The starting design is a 68-residue helical minibinder that rests mainly on its first helix against the target, a DUF2004 domain-containing protein from Enterobacteriaceae. All structures and binding effects here are computed rather than measured.

Target sequence: MSLKLDFYEGDEGVSVDLVLSAFGPSLIQCINREFDSVDEKMKKDIDFIIKNQKYFFEKVVTETQIYSKRIYGAEANDLILLKVYLSPDEDNEFGFMFSTDLDQEHGVGIKFKGLEVKKIISSETAFL

Starting binder: SREALKELLRALRFIFSLINLKLSLLEAAKARGGGKSSPKNAREYARLMAEREEYRRAIRATKRALAQ

Structure prediction before any mutation:
Amino acid sequence: MSLKLDFYEGDEGVSVDLVLSAFGPSLIQCINREFDSVDEKMKKDIDFIIKNQKYFFEKVVTETQIYSKRIYGAEANDLILLKVYLSPDEDNEFGFMFSTDLDQEHGVGIKFKGLEVKKIISSETAFL
Amino acid sequence: SREALKELLRALRFIFSLINLKLSLLEAAKARGGGKSSPKNAREYARLMAEREEYRRAIRATKRALAQ
């Protein structure tokens, strides 16, 4: 069953709001930065994220615990997904942006290429 | 030149995204605090909102120039 997706022109680029149930019940803005209209790459990237959201959630939990222990000396048990960024120039590359009480000023960002973690640092990593 | 305008647009969009990131983190902090912001955070939010409007106008102007 294909999802009916309502794309719109957002402040940072063409966007769609999704419930990614693996991450929670909230609507999450998914942004294809610097583009004003949807294309087939965006549709494929969105479908890939939806289909693999449980894997992404589990990977996020694992990798952020490692990062948080190293950087803050504590486990991040309060991650909230804020946004998803699709890379405009790279197929199958996505950034997830989180808030945490451990670092409210910078948050945590995770960049994936396919199913592989490419980078974990502060939240701007999601769209770099 | 057209290339200069494209580079300017890219730079403006990058800063615009950084402003939106800071606003998102402040909104999340407010939600974690039960819907209340400190006076300092409220002032920073207002400042960032104003800055965002300035960059939005600059982005629109740059896009119009590129469309000519």
């Amino acid at each position: 069953m294909s999802l009916k997706l309502d794309f719109y022109e957002g402040d940072e680029g063409v966007s769609v709001d999704l419930v990614l149930s693996a991450f929670g019940p909230s609507l999450i803005q998914c942004i294809n930065r610097e583009f004003d209209s949807v294309d087939e790459k965006m549709k494929k990237d969105i479908d890939f994220i939806i289909k693999n959201q449980k894997y992404f959630f589990e990977k996020v939990v694992t990798e952020t615990q490692i990062y948080s222990k190293r950087i803050y000396g504590a486990e991040a048990n309060d991650l909230i997904l804020l946004k998803v960024y699709l890379s405009p120039d790279e197929d199958n590359e996505f950034g997830f942006m989180f808030s945490t009480d451990l670092d409210q000023e910078h948050g945590v960002g995770i960049k994936f290429k396919g199913l592989e973690v490419k980078k974990i640092i502060s939240s701007e990593t999601a769209f770099l | 030149s057209r290339e200069a305008l494209k580079e300017l647009l890219r730079a403006l969009r990058f800063i615009f995204s950084l402003i939106n990131l800071k606003l998102s983190l402040l909104e999340a902090a407010k939600a974690r605090g039960g819907g209340k912001s400190s006076p300092k955070n409220a002032r920073e939010y207002a400042r960032l909102m104003a800055e965002r409007e300035e960059y939005r106008r600059a982005i629109r102007a740059t896009k119009r120039a590129l469309a000519q």

Along binder helix 1, Phe14, Ser17, Leu18 and Leu21 gather around target Phe127. Farther on, binder Leu25 lies against target Ser99 and His106, and binder Arg32 forms salt bridges with target Asp78 and Asp101. From helix 2, Arg56 and Lys63 pair with target Asp11 and Asp36, respectively. This design is the first reference, and each mutant is built on the reference of the moment.

Phe14Leu/Leu25Lys changes the ring touching target Phe127 and Leu128 and the leucine on target Ser99 and His106. The pair is predicted to render the binder far less sticky. Leu14 keeps both partners, but Lys25 moves to target Glu105 and the binder shifts. A charge may suit the leucine's site poorly, though neither substitution is isolated.

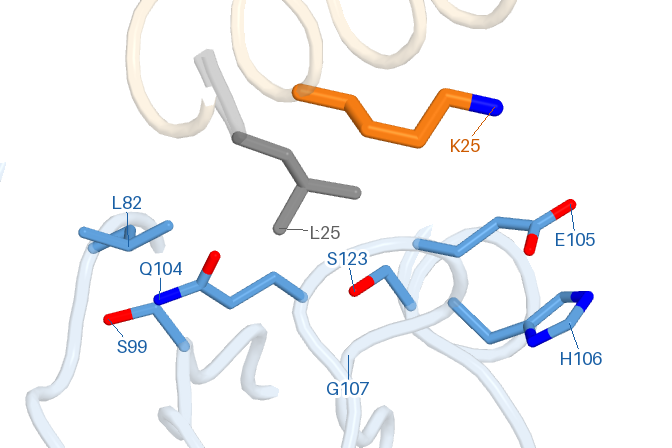
Leu25Lys near target Ser99, Glu105 and His106, with the old side chain gray, the new one orange and target residues blue. Each close-up shows one of several predicted models, with close polar atoms joined by dashes; the description keeps to bonds found in a majority of the models.

Phe14Gln/Leu25Phe replaces the same two hydrophobic contacts. Against the target, this mutant performs far worse than the reference in the model. Gln14 loses target Phe127, while Phe25 spreads onto target Gln104, Glu105, Gly107 and Ser123. Lost packing at 14 or crowding at 25 could be responsible.

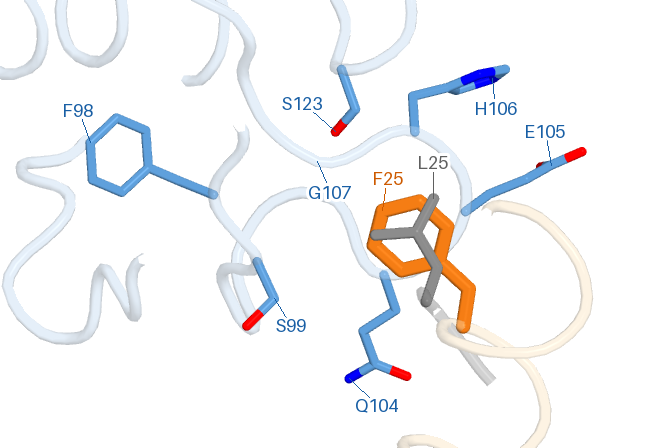
Leu25Phe beside target Ser99, His106 and Ser123.

Asn20Leu/Leu21Ile alters a residue on target Glu12 and its neighbor on target Met97, Ser123, Glu124 and Phe127. Note that the pair is expected to strengthen the complex. Both positions keep their partners, while binder Arg13 and Ser17 gain hydrogen bonds to target Arg33, suggesting a better-seated helix. This mutant becomes the reference.

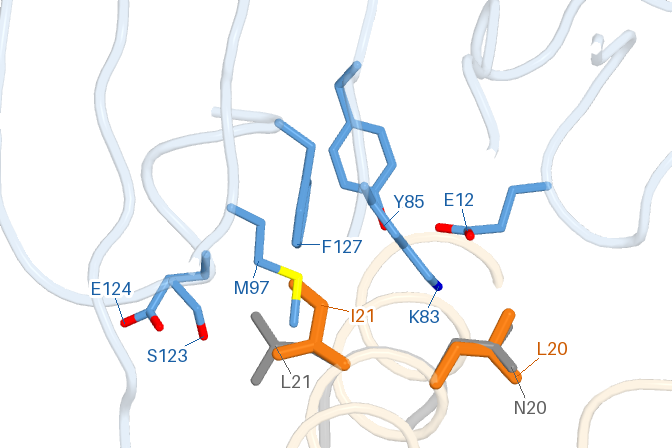
Asn20Leu/Leu21Ile with target Glu12, Met97 and Phe127.

Leu20Phe/Ile21Leu enlarges the side chain on target Glu12 and restores leucine beside target Met97 and Phe127. The modelled binder becomes less sticky. Phe20 also reaches target Asp11, but both hydrogen bonds to target Arg33 vanish, so either substitution may undo the improved seating.

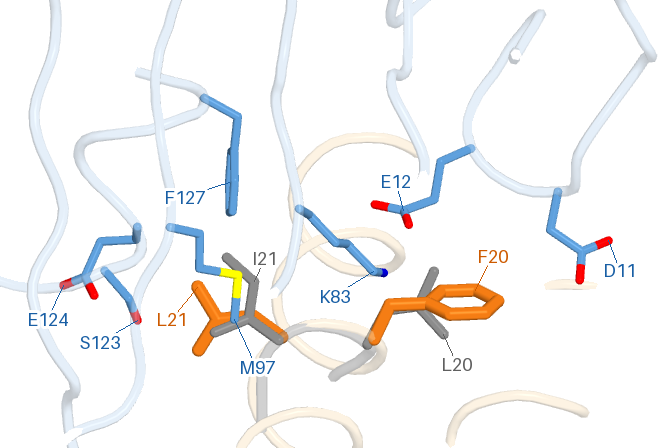
Leu20Phe/Ile21Leu with target Asp11, Glu12, Met97 and Phe127.

Ser17Pro replaces a serine that touches target Phe127 and hydrogen-bonds to target Glu12 and Arg33. This mutant is predicted to perform worse than the reference. Proline retains the Phe127 contact but makes neither bond, and, lacking a backbone NH, it probably strains the helix.

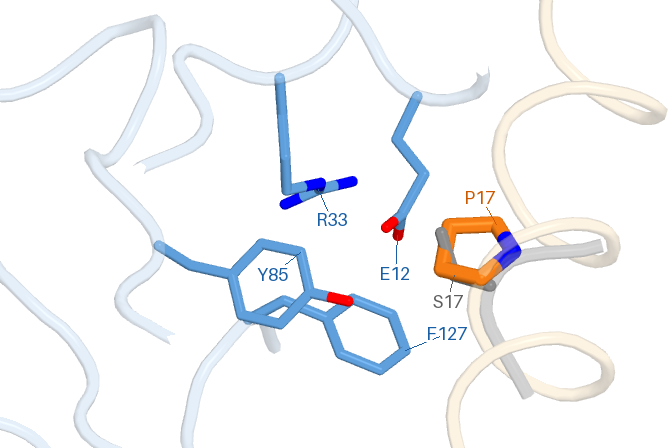
Ser17Pro among target Glu12, Arg33 and Phe127.

Leu25Phe/Arg56Tyr changes the leucine now on target Met97, Ser99, His106 and Gly107, and the arginine paired with target Asp11. Together they are expected to weaken the complex greatly. Phe25 adds target Leu82 and Ser123, while Tyr56 touches Asp11 without a salt bridge. The lost charge pair, excess bulk at 25, or both may outweigh the added contacts.

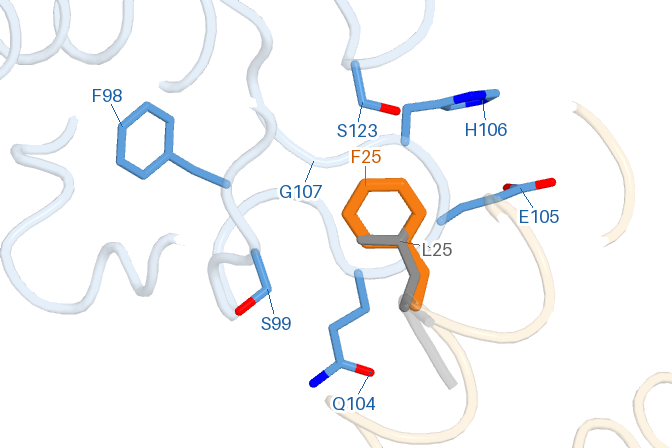
Leu25Phe near target Ser99, His106 and Gly107.

Leu25Pro changes that same leucine alone. In the prediction, it makes the binder far less sticky. No reliable bound arrangement emerges, plausibly because proline both distorts the main binding helix and removes leucine's packing.

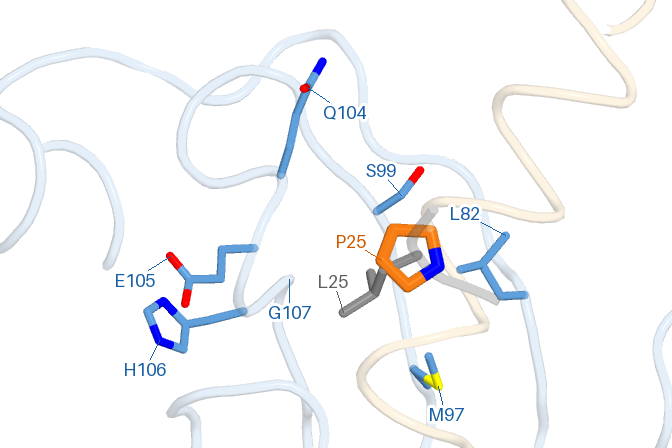
Leu25Pro laid onto the earlier design's pose, near target Met97, Ser99 and His106.

Ile21Val shortens the side chain on target Met97, Ser123, Glu124 and Phe127. Its computed performance is on par with the reference. Valine lets go of Ser123 and Glu124 but holds Met97 and Phe127, suggesting that these hydrophobic partners matter more. The reference keeps Ile21.

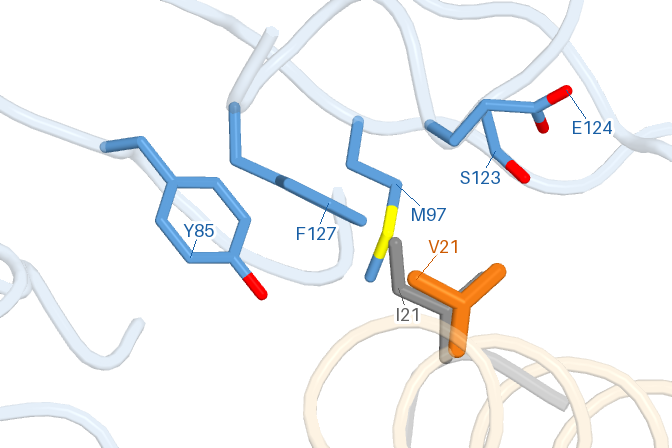
Ile21Val with target Met97, Ser123, Glu124 and Phe127.

Ile21Met puts a longer, unbranched chain among the same target residues. This substitution is expected to strengthen the complex. Its partners are unchanged, so contacts alone do not explain the gain, although flexible methionine may fit between them more comfortably. Met21 is carried forward.

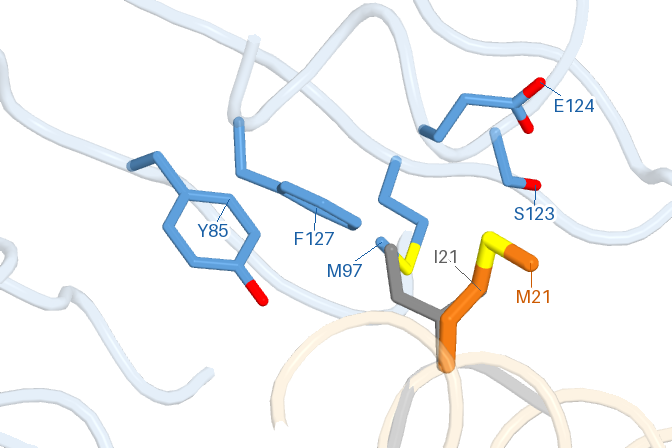
Ile21Met beside target Tyr85, Met97 and Phe127.

Phe14Leu/Ser17His changes the ring on target Phe127 and Leu128 and the serine bonded to target Glu12 and Arg33. The pair is predicted to render the binder stickier. His17 hydrogen-bonds to target Glu12 and Glu34 and leans on Phe127, while Leu14 only grazes its partners. Histidine's reach to both acidic residues is a plausible reason, though it is not tested alone. Both substitutions enter the reference.

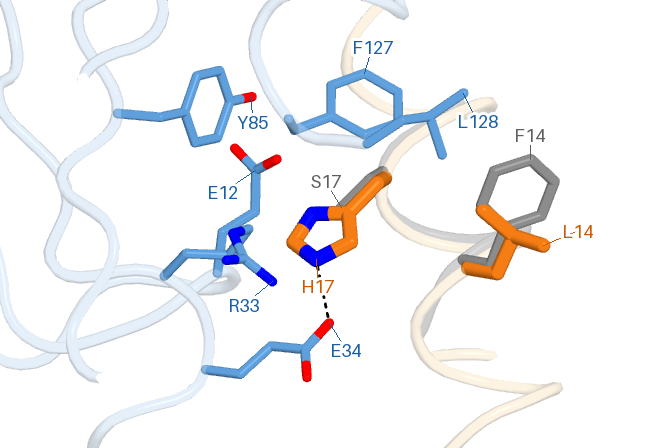
Phe14Leu/Ser17His with target Glu12, Glu34, Phe127 and Leu128.

Phe16Lys/Arg56Gln changes two partners of target Asp11, one packed against it and one salt-bridged. Against the target, the modelled mutant does worse than the reference. Both new residues hydrogen-bond to Asp11, and binder Arg52 takes over the salt bridge, but binder Lys63 loses target Asp36. The new bonds may not repay the loss of the ring and the original charge pairs.

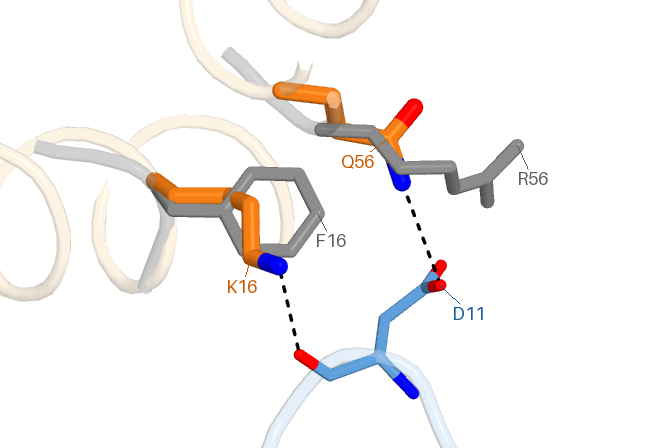
Phe16Lys/Arg56Gln around target Asp11.

His17Val/Leu25Asn replaces the histidine between target Glu12 and Glu34 and the leucine on target Ser99 and His106. Note that a much weaker complex is expected. The binder cannot be placed with confidence, so its contacts are unknown. Valine's side chain cannot hydrogen-bond and asparagine is a polar stand-in for leucine, so both may contribute.

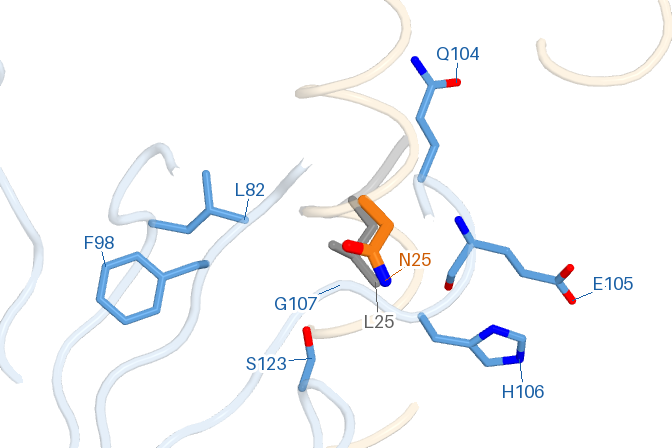
Leu25Asn laid onto the earlier design's pose, near target Gln104, Glu105 and His106.

Arg13Thr/Arg52Lys changes one arginine resting on target Glu34 and another with no lasting target contact. The binder comes out less sticky in the prediction. Thr13 still touches Glu34 and Lys52 remains unengaged, while binder Lys63 loses target Asp36. Less positive charge near this acidic patch may be the cost.

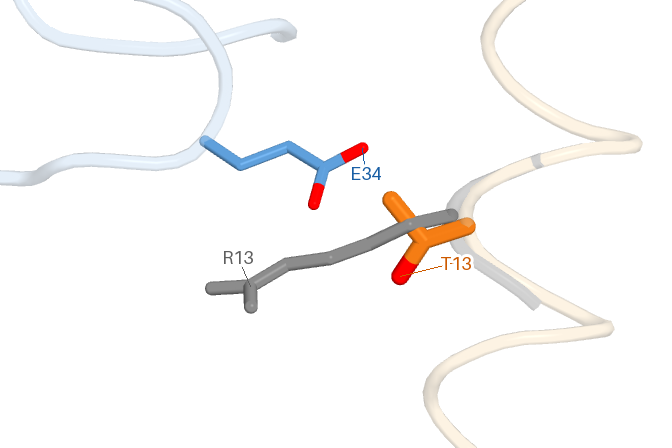
Arg13Thr beside target Glu34.

Leu20His puts a polar ring in place of the leucine on target Glu12. This mutant is computed to perform far worse than the reference. His20 turns to target Gln29 and Lys83, and binder His17 loses both its hydrogen bonds. The new contacts seem to come at a neighbor's expense.

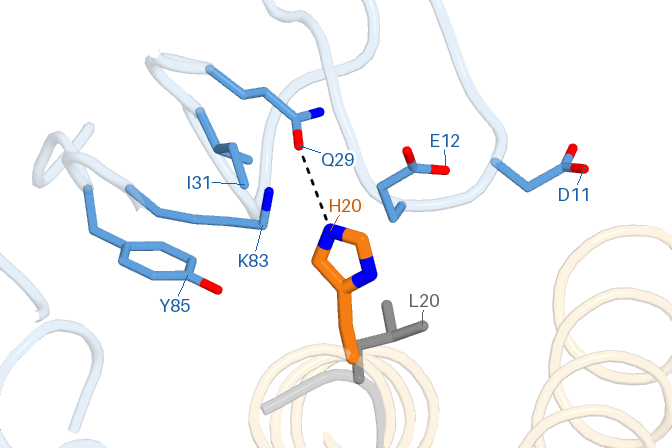
Leu20His with target Glu12, Gln29 and Lys83.

Phe16Met/Ala29Leu changes the residues touching target Asp11 and Gln104, respectively. The pair is expected to leave the complex about as strong as before. Each keeps its partner, suggesting that both sites tolerate other nonpolar side chains. Neither substitution is carried forward.

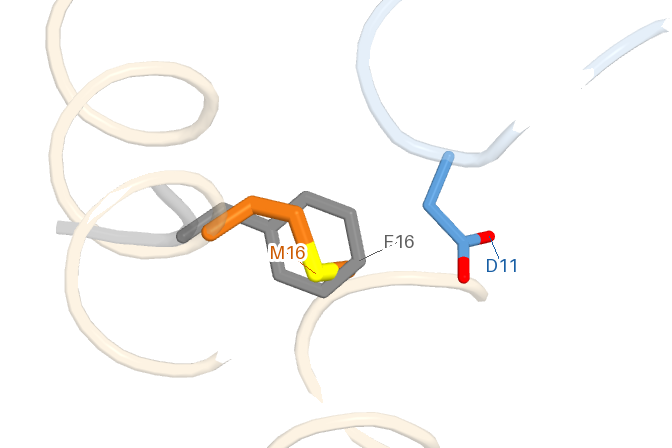
Phe16Met beside target Asp11.

Leu14Phe/Leu20Asp replaces one leucine skimming target Phe127 and Leu128 and another on target Glu12. In the model, this renders the binder less sticky. Phe14 regains its packing and Asp20 pairs with target Lys83, but binder His17 loses its bond to Glu12. As with histidine at 20, leaving Glu12 may unsettle the nearby hydrogen bonds.

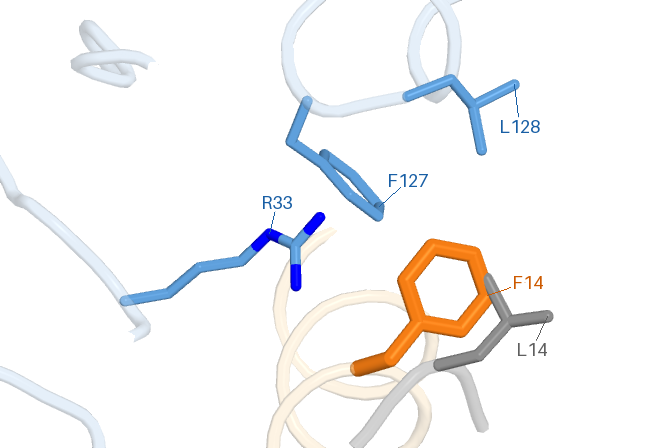
Leu14Phe near target Arg33, Phe127 and Leu128.

The best design overall is Phe14Leu/Ser17His/Asn20Leu/Leu21Met. It is predicted to bind far better than the start, with a confidently modelled interface.

Final binder: SREALKELLRALRLIFHLILMKLSLLEAAKARGGGKSSPKNAREYARLMAEREEYRRAIRATKRALAQ

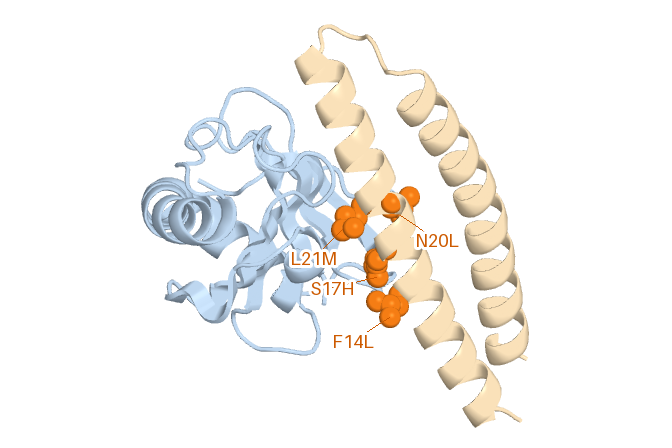
The whole final complex, with the target pale blue, the binder pale orange and side chains that differ from the start as orange spheres.

The predictions favor a binder whose first helix covers target Phe127 and Met97 with nonpolar side chains: leucine at 18 and methionine, ahead of isoleucine or valine, at 21. They favor histidine at 17, tested together with leucine at 14, bonding to target Glu12 and Glu34. Leucine is preferred at 20, against target Glu12, and at 25, against target Ser99 and His106, where every mutant carrying a replacement fares far worse, though only proline is tested alone.

Around this center, the favored design keeps binder Arg13, Arg32, Arg56 and Lys63 facing acidic target residues, although the case for Arg32 and Lys63, like that for Leu18, rests on contacts alone. Binder positions 16 and 29 appear more forgiving. The predictions argue against proline in the binding helix, histidine or aspartate at 20, aromatic or polar side chains at 25, and giving up positive charges near the target's acidic patches.